An arginine makes the most telling landmark on this surface. It stands on a strand of the target with two acidic side chains of the binder paired to it, while apolar residues and a few more charges lie nearby. The target was carbon monoxide dehydrogenase from Alphaproteobacteria, or possibly one domain of it, and the binder was a nanobody, a single antibody domain that reaches its target mostly through three loops, CDR1, CDR2 and CDR3. Enzymes of this name oxidize carbon monoxide to carbon dioxide.

The target chain read: MKIEGEFEVEAPRSEVWDRIRDPQVMGACIPGCEAVEQVDDMAYRANISVKVGPIKARFNLLVEVLEERPEHTILSRTSGEEGTRASVVTSDNVVRLCDTDSGGTRVDYAADVSVTGRLGKFGLGIFRKKADQLAAQFVENFRARLGVTA

The nanobody we began with read: DVQLVESGGGLVQAGGSLRVSCAASGRTLNEYTMGWFRQAPGKEREFVAAIHWLFGSTYYADSVKGRFTISRDSAKNTVYLQMNSLKPEDTAVYYCAAKDWIGGDWVTNPDDVDYWGQGTQVTVSS

Here is the predicted structure of the unmutated complex.
Amino acid sequence: MKIEGEFEVEAPRSEVWDRIRDPQVMGACIPGCEAVEQVDDMAYRANISVKVGPIKARFNLLVEVLEERPEHTILSRTSGEEGTRASVVTSDNVVRLCDTDSGGTRVDYAADVSVTGRLGKFGLGIFRKKADQLAAQFVENFRARLGVTA
Amino acid sequence: DVQLVESGGGLVQAGGSLRVSCAASGRTLNEYTMGWFRQAPGKEREFVAAIHWLFGSTYYADSVKGRFTISRDSAKNTVYLQMNSLKPEDTAVYYCAAKDWIGGDWVTNPDDVDYWGQGTQVTVSS
């Protein structure tokens, strides 16, 4: 399931990059994120709880930065499980930053998410709607944090 | 710029195997999905297979699953399509394609492809 979108923020690319690369900032913007632990410069763990209708899921995720071009692109892989190995989640992710004409930053993102096991037995359409909702809320939260710095 | 050069096409009898290659010029491919489309006479260009350069994720059309294998060699900037158990209906011009992973569907719409090769003919005789 490919999830993609774009948004703009009124902050220079260097500031946006510093925030996206900070796991504590990213964790604070992700709805349902309960804990973030940095493993090393290029990896962190996150615990995230979500509800999709009657379905409740808690994920233990590892995010690994596989390659980056500072202030431009991050390619990462998210992996982990929901429950006690009831579901397995993987995601291949790209985030790209570009300057806007007004001195801000355009953020383009894409993720190819795969889920197997208990949650994988549900239709992907249900998870797509929730993923879009979480992405929109992330964007709102992220913009608010950058606006506080303005 | 990405420039794509295919090679390895030819004539092969049904049930046989063939490998086509696509060499990419000079640029890092890490943000790209690369793959193959094909076009038989009188038909639309159709998706065959794709691989994300960095992530290694692969995608196949249902018509080729289990028979075709896509792979890459990072040292040579080359994508391979190994075609086994070939059928006369696999006869087509095979086009190498590269698409930025962000934007559009990565595999299904030829209009979203950013770079095309000139194609290589594969002919499967009965």

Residues are numbered straight along each chain, not by an antibody scheme. Every structure and every verdict here was computed; nothing was tested at the bench, so the outcomes speak of predicted interfaces only.

That arginine was the target's Arg96. In the starting model, the binder's Glu31 in CDR1 and Asp100 in CDR3 both formed salt bridges with it, and Glu31 also reached the target's Arg69. Phe55 in CDR2 lay against the target's Leu66, Leu75, Asp92 and Val94. In CDR3, Trp101 covered a stretch from Asp92 to Val94 and from Ala110 to Asp112, and Ile102 rested on Val94, Arg96 and Asp108. Each mutant was compared with the incumbent, the best design up to that moment.

The first mutant carried one edit in CDR2, Leu54 to Phe. The edit was predicted to strengthen binding to the target, and it became the incumbent. Leu54 had touched only the target's Leu75. Phe54 lay against Leu66, Glu67 and Leu75, and nearby Glu31 gained a hydrogen bond to the target's Thr73. The backbone of Phe55 lost its hydrogen bond to Arg77, so the change was not all gain. The likely reason for the improvement is size: a larger apolar side chain could cover more of the leucine surface.

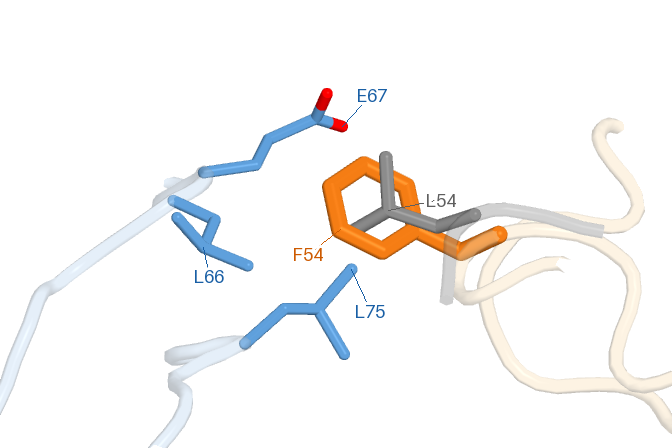
Leu54 to Phe on the binder, with the old side chain in gray, the new one in orange and the target's Leu66, Glu67 and Leu75 in blue. Throughout, dashed lines are the polar contacts of just the one model drawn; some don't hold up in repeat predictions, and the text doesn't count them.

Next came His52 to Arg, also in CDR2. Our model estimated that this edit boosted binding, and Arg52 was carried forward. His52 had made no steady contact with the target. Arg52 formed a salt bridge with the target's Asp112, although it also sat near Lys2, which has the same charge. Gly104 gained a backbone hydrogen bond to Lys2, while Asn30 gave up its hydrogen bond to Glu67. The simplest inference is that the attraction to Asp112 outweighed the repulsion from Lys2.

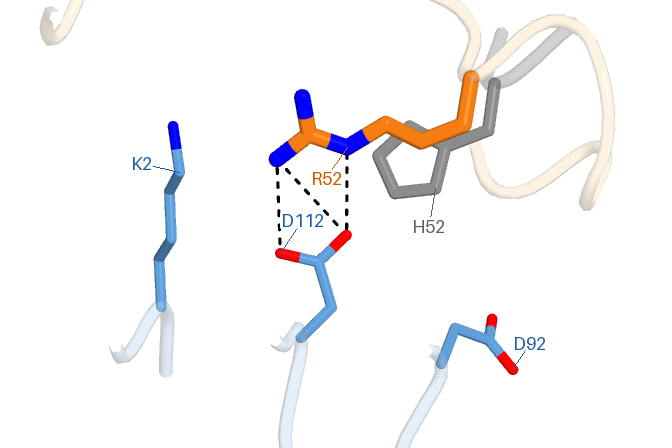
His52 to Arg on the binder, shown with the target's Lys2, Asp92 and Asp112.

The third mutant turned to CDR3, with Trp101 to Phe. This variant was predicted to be no different from the incumbent in binding, so Trp101 stayed. Before the edit, the tryptophan ring lay over the target's Asp92, Asn93, Val94 and Asp112, and its backbone was hydrogen-bonded to Lys2. Phe101 kept the backbone bond but packed only on Val94 and Ala110. Around it, Asn30 regained its bond to Glu67 and Ile102 picked up Tyr109. The smaller ring covered less, and those gains nearby may have made up for it.

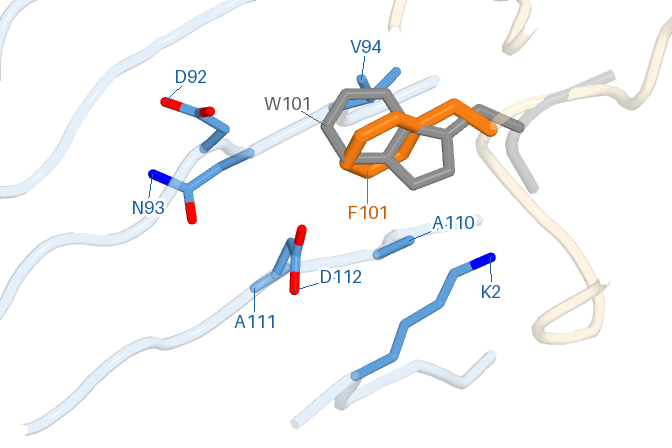
Trp101 to Phe on the binder, shown with the target's Lys2, Asp92, Asn93, Val94, Ala110, Ala111 and Asp112.

Another CDR3 edit followed, Thr108 to Ser. Introducing it was predicted to leave binding to the target intact, and the incumbent did not change. Neither Thr108 nor Ser108 had a steady contact with the target. The two side chains differ by a single methyl group, and with no partner in reach that difference probably had little to act on.

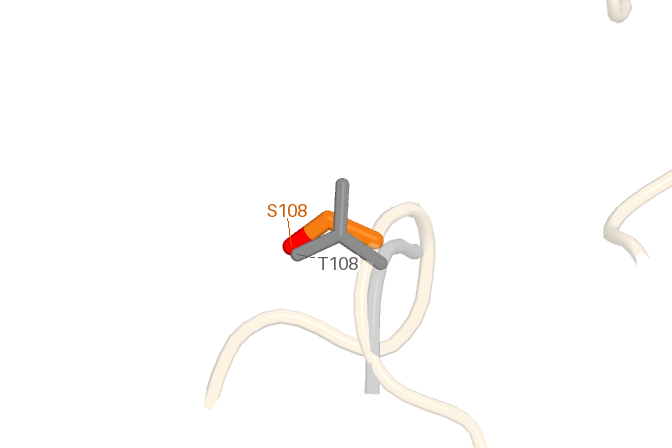
Thr108 to Ser on the binder, at a spot where no target residue is close enough to be drawn.

Then Ile102 to Thr was tried, one position beyond Trp101. The edit was predicted to weaken binding to the target, and it was dropped. Ile102 had packed on the target's Val94, Arg96 and Asp108. Thr102 gained a hydrogen bond to Arg96 and still touched Asp108, but it lost Val94. Asn30 even recovered its bond to Glu67. Threonine is smaller and more polar than isoleucine, so the lost apolar contact probably cost more than the new hydrogen bonds returned.

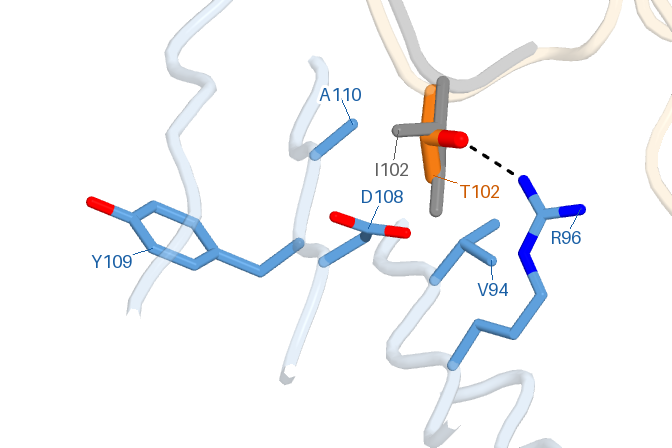
Ile102 to Thr on the binder, shown with the target's Val94, Arg96, Asp108, Tyr109 and Ala110.

The next mutant held two edits, Arg52 to Lys in CDR2 and Gly104 to Trp in CDR3. Our model estimated that the pair diminished binding, and neither was kept. Lys52 preserved the salt bridge with the target's Asp112, and Trp104 preserved the backbone hydrogen bond to Lys2. The visible losses were at Trp101, which gave up its own backbone bond to Lys2 and its packing on Asp112. Putting the largest side chain where there had been none may have disturbed the loop, but the edits came together and the blame cannot be divided.

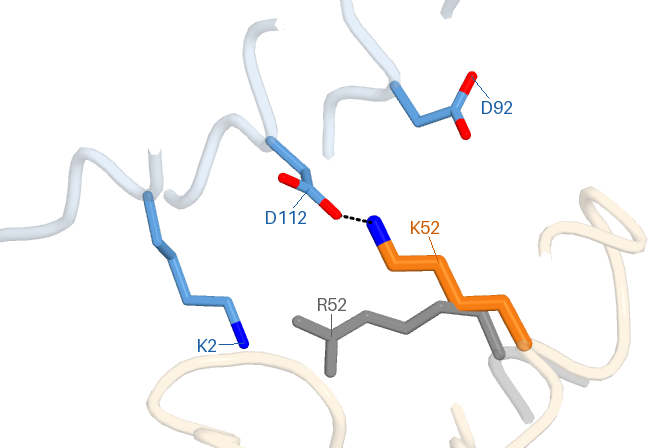
Arg52 to Lys on the binder, shown with the target's Lys2, Asp92 and Asp112.

Two edits also made up the following mutant, Ser57 to Lys in CDR2 and, once more, Trp101 to Phe in CDR3. This variant was predicted to be a stronger binder than the incumbent, and both edits were carried forward. Ser57 had made only marginal contact with the target's Asp92. Lys57 formed a salt bridge with Asp112 and a hydrogen bond to Ser114. Phe101 kept its backbone bond to Lys2 and packed on Lys2, Val94 and Ala110. Glu31 lost its hydrogen bond to Thr73, and Asn30 regained Glu67. Because Trp101 to Phe alone had left the prediction level against this same incumbent, the gain points toward Lys57, a positive charge meeting a negative one. Lys57 was never tried alone, though, so a joint effect remains possible.

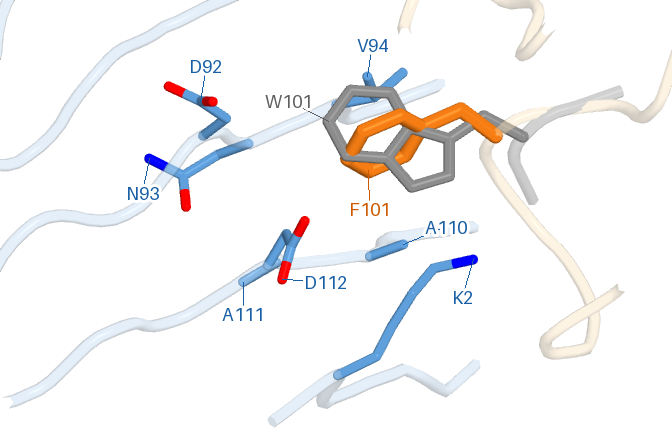
Trp101 to Phe on the binder, from the mutant that also carried Ser57 to Lys, shown with the target's Lys2, Asp92, Asn93, Val94, Ala110, Ala111 and Asp112.

With that new incumbent, attention moved to Phe55 in CDR2, and the edit was Phe55 to His. Introducing it was predicted to lower binding to the target by a large margin, so Phe55 stayed. The phenylalanine had packed on the target's Leu66, Leu75, Asp92 and Val94. For the histidine mutant the model gave no binding arrangement it could trust, so there are no new contacts to read. Histidine is still aromatic but more polar, which probably suited the leucines and valine less well.

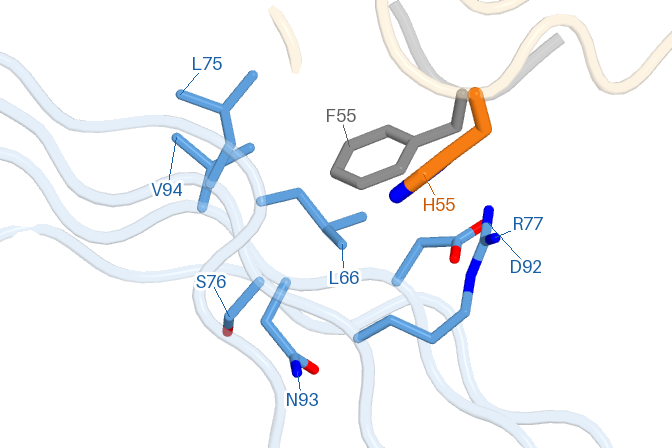
Phe55 to His on the binder, with the variant laid onto the earlier design's pose beside the target's Leu66, Leu75, Ser76, Arg77, Asp92, Asn93 and Val94.

The same position changed again in a double mutant, Phe55 to Lys together with Asp100 to Asn in CDR3. The pair was predicted to weaken binding to the target severely, and the incumbent held. Asp100 had been one of the two acidic partners of the target's Arg96, and asparagine carries no charge to replace it. Lysine, for its part, would bring a charge into Phe55's apolar surroundings. Either change could plausibly hurt, but no reliable pose came back and the two were not separated here.

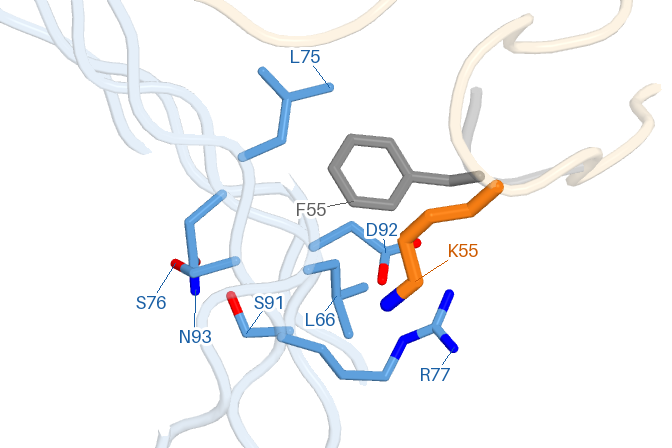
Phe55 to Lys on the binder, with the variant laid onto the earlier design's pose beside the target's Leu66, Leu75, Ser76, Arg77, Ser91, Asp92 and Asn93.

In CDR1, the edit was Glu31 to Trp. Our model estimated that it diminished binding by a wide margin, and Glu31 remained. The glutamate had formed salt bridges with the target's Arg69 and Arg96 and packed on Thr73. Tryptophan is bulky and uncharged, so it could not have paired with either arginine in that way. That loss of charge is the likely reason, although the mutant's pose was too uncertain to show what replaced it.

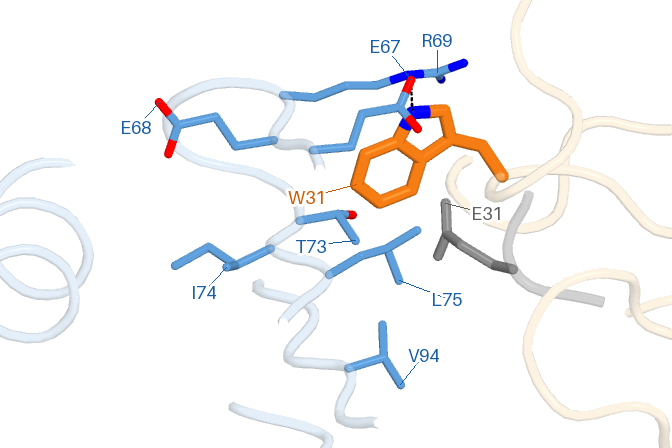
Glu31 to Trp on the binder, shown with the target's Glu67, Glu68, Arg69, Thr73, Ile74, Leu75 and Val94.

Then came a pair, Phe54 to Trp in CDR2 and Phe101 to Ile in CDR3. This variant was predicted to be a far weaker binder than the incumbent, and both phenylalanines stayed. Phe54 had covered the target's Leu66, Glu67 and Leu75, while Phe101 had packed on Lys2, Val94 and Ala110. The new side chains are apolar too, so a loss of greasy character does not readily account for the drop. A change of size or shape might, but without a dependable pose neither edit can be singled out.

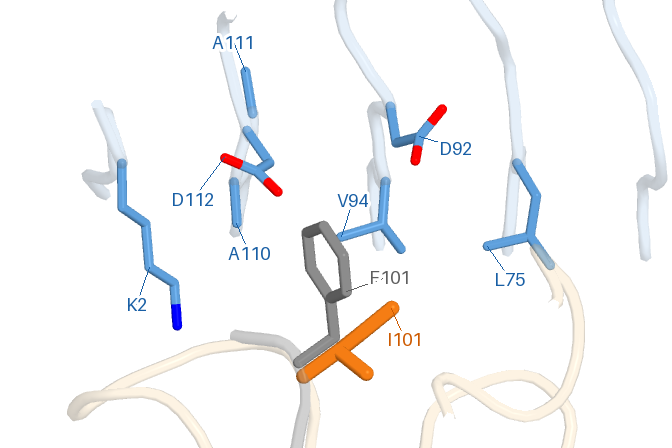
Phe101 to Ile on the binder, from the mutant that also carried Phe54 to Trp, shown with the target's Lys2, Leu75, Asp92, Val94, Ala110, Ala111 and Asp112.

Another pair followed, Phe55 to Tyr and Phe101 to Tyr. Introducing both was predicted to lower binding to the target greatly, so the incumbent stood. Each edit keeps the ring and adds one hydroxyl group. At position 55 that would place a polar group near Leu66, Leu75 and Val94, which may have been unwelcome. Again no trustworthy pose emerged, and this mutant alone could not say which tyrosine mattered more.

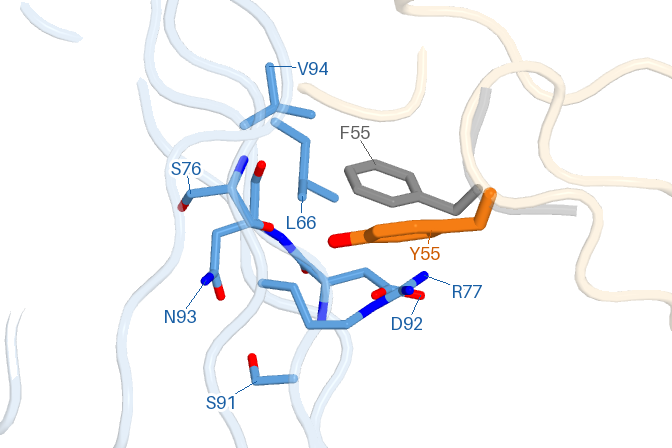
Phe55 to Tyr on the binder, with the variant laid onto the earlier design's pose beside the target's Leu66, Ser76, Arg77, Ser91, Asp92, Asn93 and Val94.

Phe101 to Tyr was then tested by itself. The edit was predicted to weaken binding to the target, plainly but less drastically than the pair had, and it was not kept. Tyr101 held the backbone bond to the target's Lys2, and its side chain gained a hydrogen bond to the backbone of Asp92. It still packed on Val94 and Ala110 but no longer on Lys2. The contacts do not really explain the decline, since one was lost and one was gained. The comparison does suggest that Tyr55, alone or in combination, accounted for much of the double mutant's larger fall.

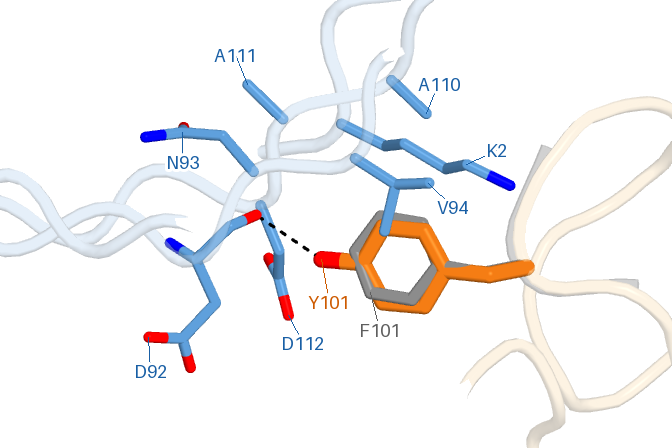
Phe101 to Tyr on the binder, shown with the target's Lys2, Asp92, Asn93, Val94, Ala110, Ala111 and Asp112.

Position 55 came up once more, with Phe55 to Gln. Our model estimated that this edit diminished binding drastically, and Phe55 was retained. Glutamine has no ring and ends in a polar amide, a poor match for the leucines and valine that phenylalanine had covered. The pose was again unreliable, so this too is an inference from chemistry. It agrees with the other mutants here, since histidine, lysine, tyrosine and glutamine all bring polarity that phenylalanine lacks.

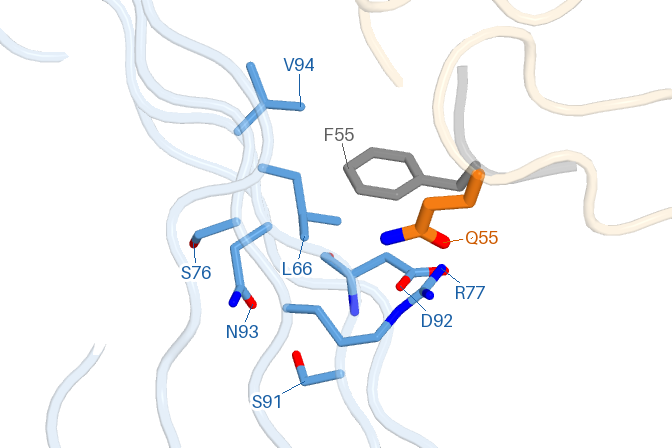
Phe55 to Gln on the binder, with the variant laid onto the earlier design's pose beside the target's Leu66, Ser76, Arg77, Ser91, Asp92, Asn93 and Val94.

The next edit was Tyr59 to Trp, at the edge of CDR2. This variant was predicted to be no different from the incumbent in binding, and Tyr59 stayed. The tyrosine had hydrogen-bonded to the target's Asp112, whereas Trp59 made only slight contact there, and Lys57 lost its bond to Ser114. On contacts alone one might have expected a decline. Perhaps the salt bridges that Arg52 and Lys57 make with Asp112 left the tyrosine's bond with little to add.

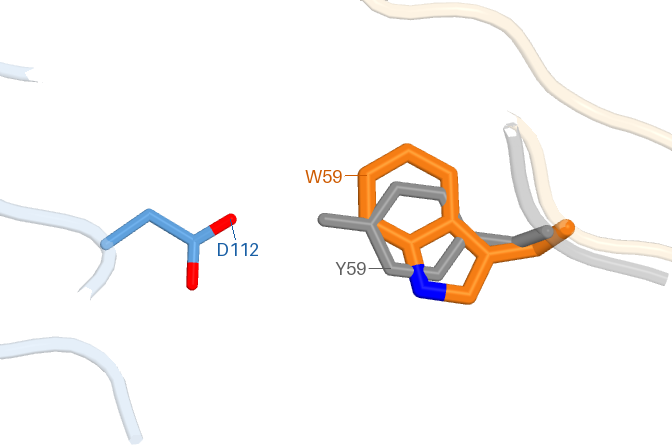
Tyr59 to Trp on the binder, shown with the target's Asp112.

No later mutant had displaced the one that brought in Lys57 and Phe101, so it finished as the best design. It differed from the start by four edits, His52 to Arg, Leu54 to Phe, Ser57 to Lys and Trp101 to Phe. It was predicted to bind far better than the starting nanobody, with moderate confidence in the modeled interface.

The best design read: DVQLVESGGGLVQAGGSLRVSCAASGRTLNEYTMGWFRQAPGKEREFVAAIRWFFGKTYYADSVKGRFTISRDSAKNTVYLQMNSLKPEDTAVYYCAAKDFIGGDWVTNPDDVDYWGQGTQVTVSS

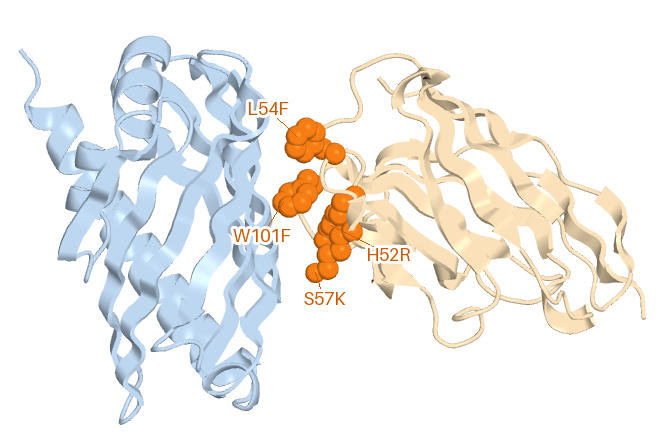
The whole complex, with the target in pale blue, the binder in pale orange and the side chains that differ from the start as orange spheres.

What did this target want from a binder, as far as the predictions go? They favored an apolar patch in CDR2 set against the target's Leu66 and Leu75. Phe55 looked essential there, and polar replacements should be avoided. Phe54 was better than leucine; tryptophan was tried only alongside another edit, so it remains unsettled.

Around that patch, the predictions favored matching charges. Glu31 suited Arg69 and Arg96, and a bulky neutral residue did not. Asp100 appeared to help hold Arg96, though it was never tested alone. Facing Asp112, positive side chains fitted well: Arg52 clearly, and Lys57 probably, since it arrived with a second edit.

In CDR3, position 102 favored isoleucine over the smaller, more polar threonine. Position 101 accepted tryptophan or phenylalanine about equally when tested alone, but tyrosine was worse. The backbones of residues 101, 103 and 104 also bonded to the strand carrying Lys2 and Glu4, so bulk at Gly104 calls for caution, although its effect was never isolated. Positions 59 and 108 tolerated the single changes tried, which makes them less promising places to look for predicted gains.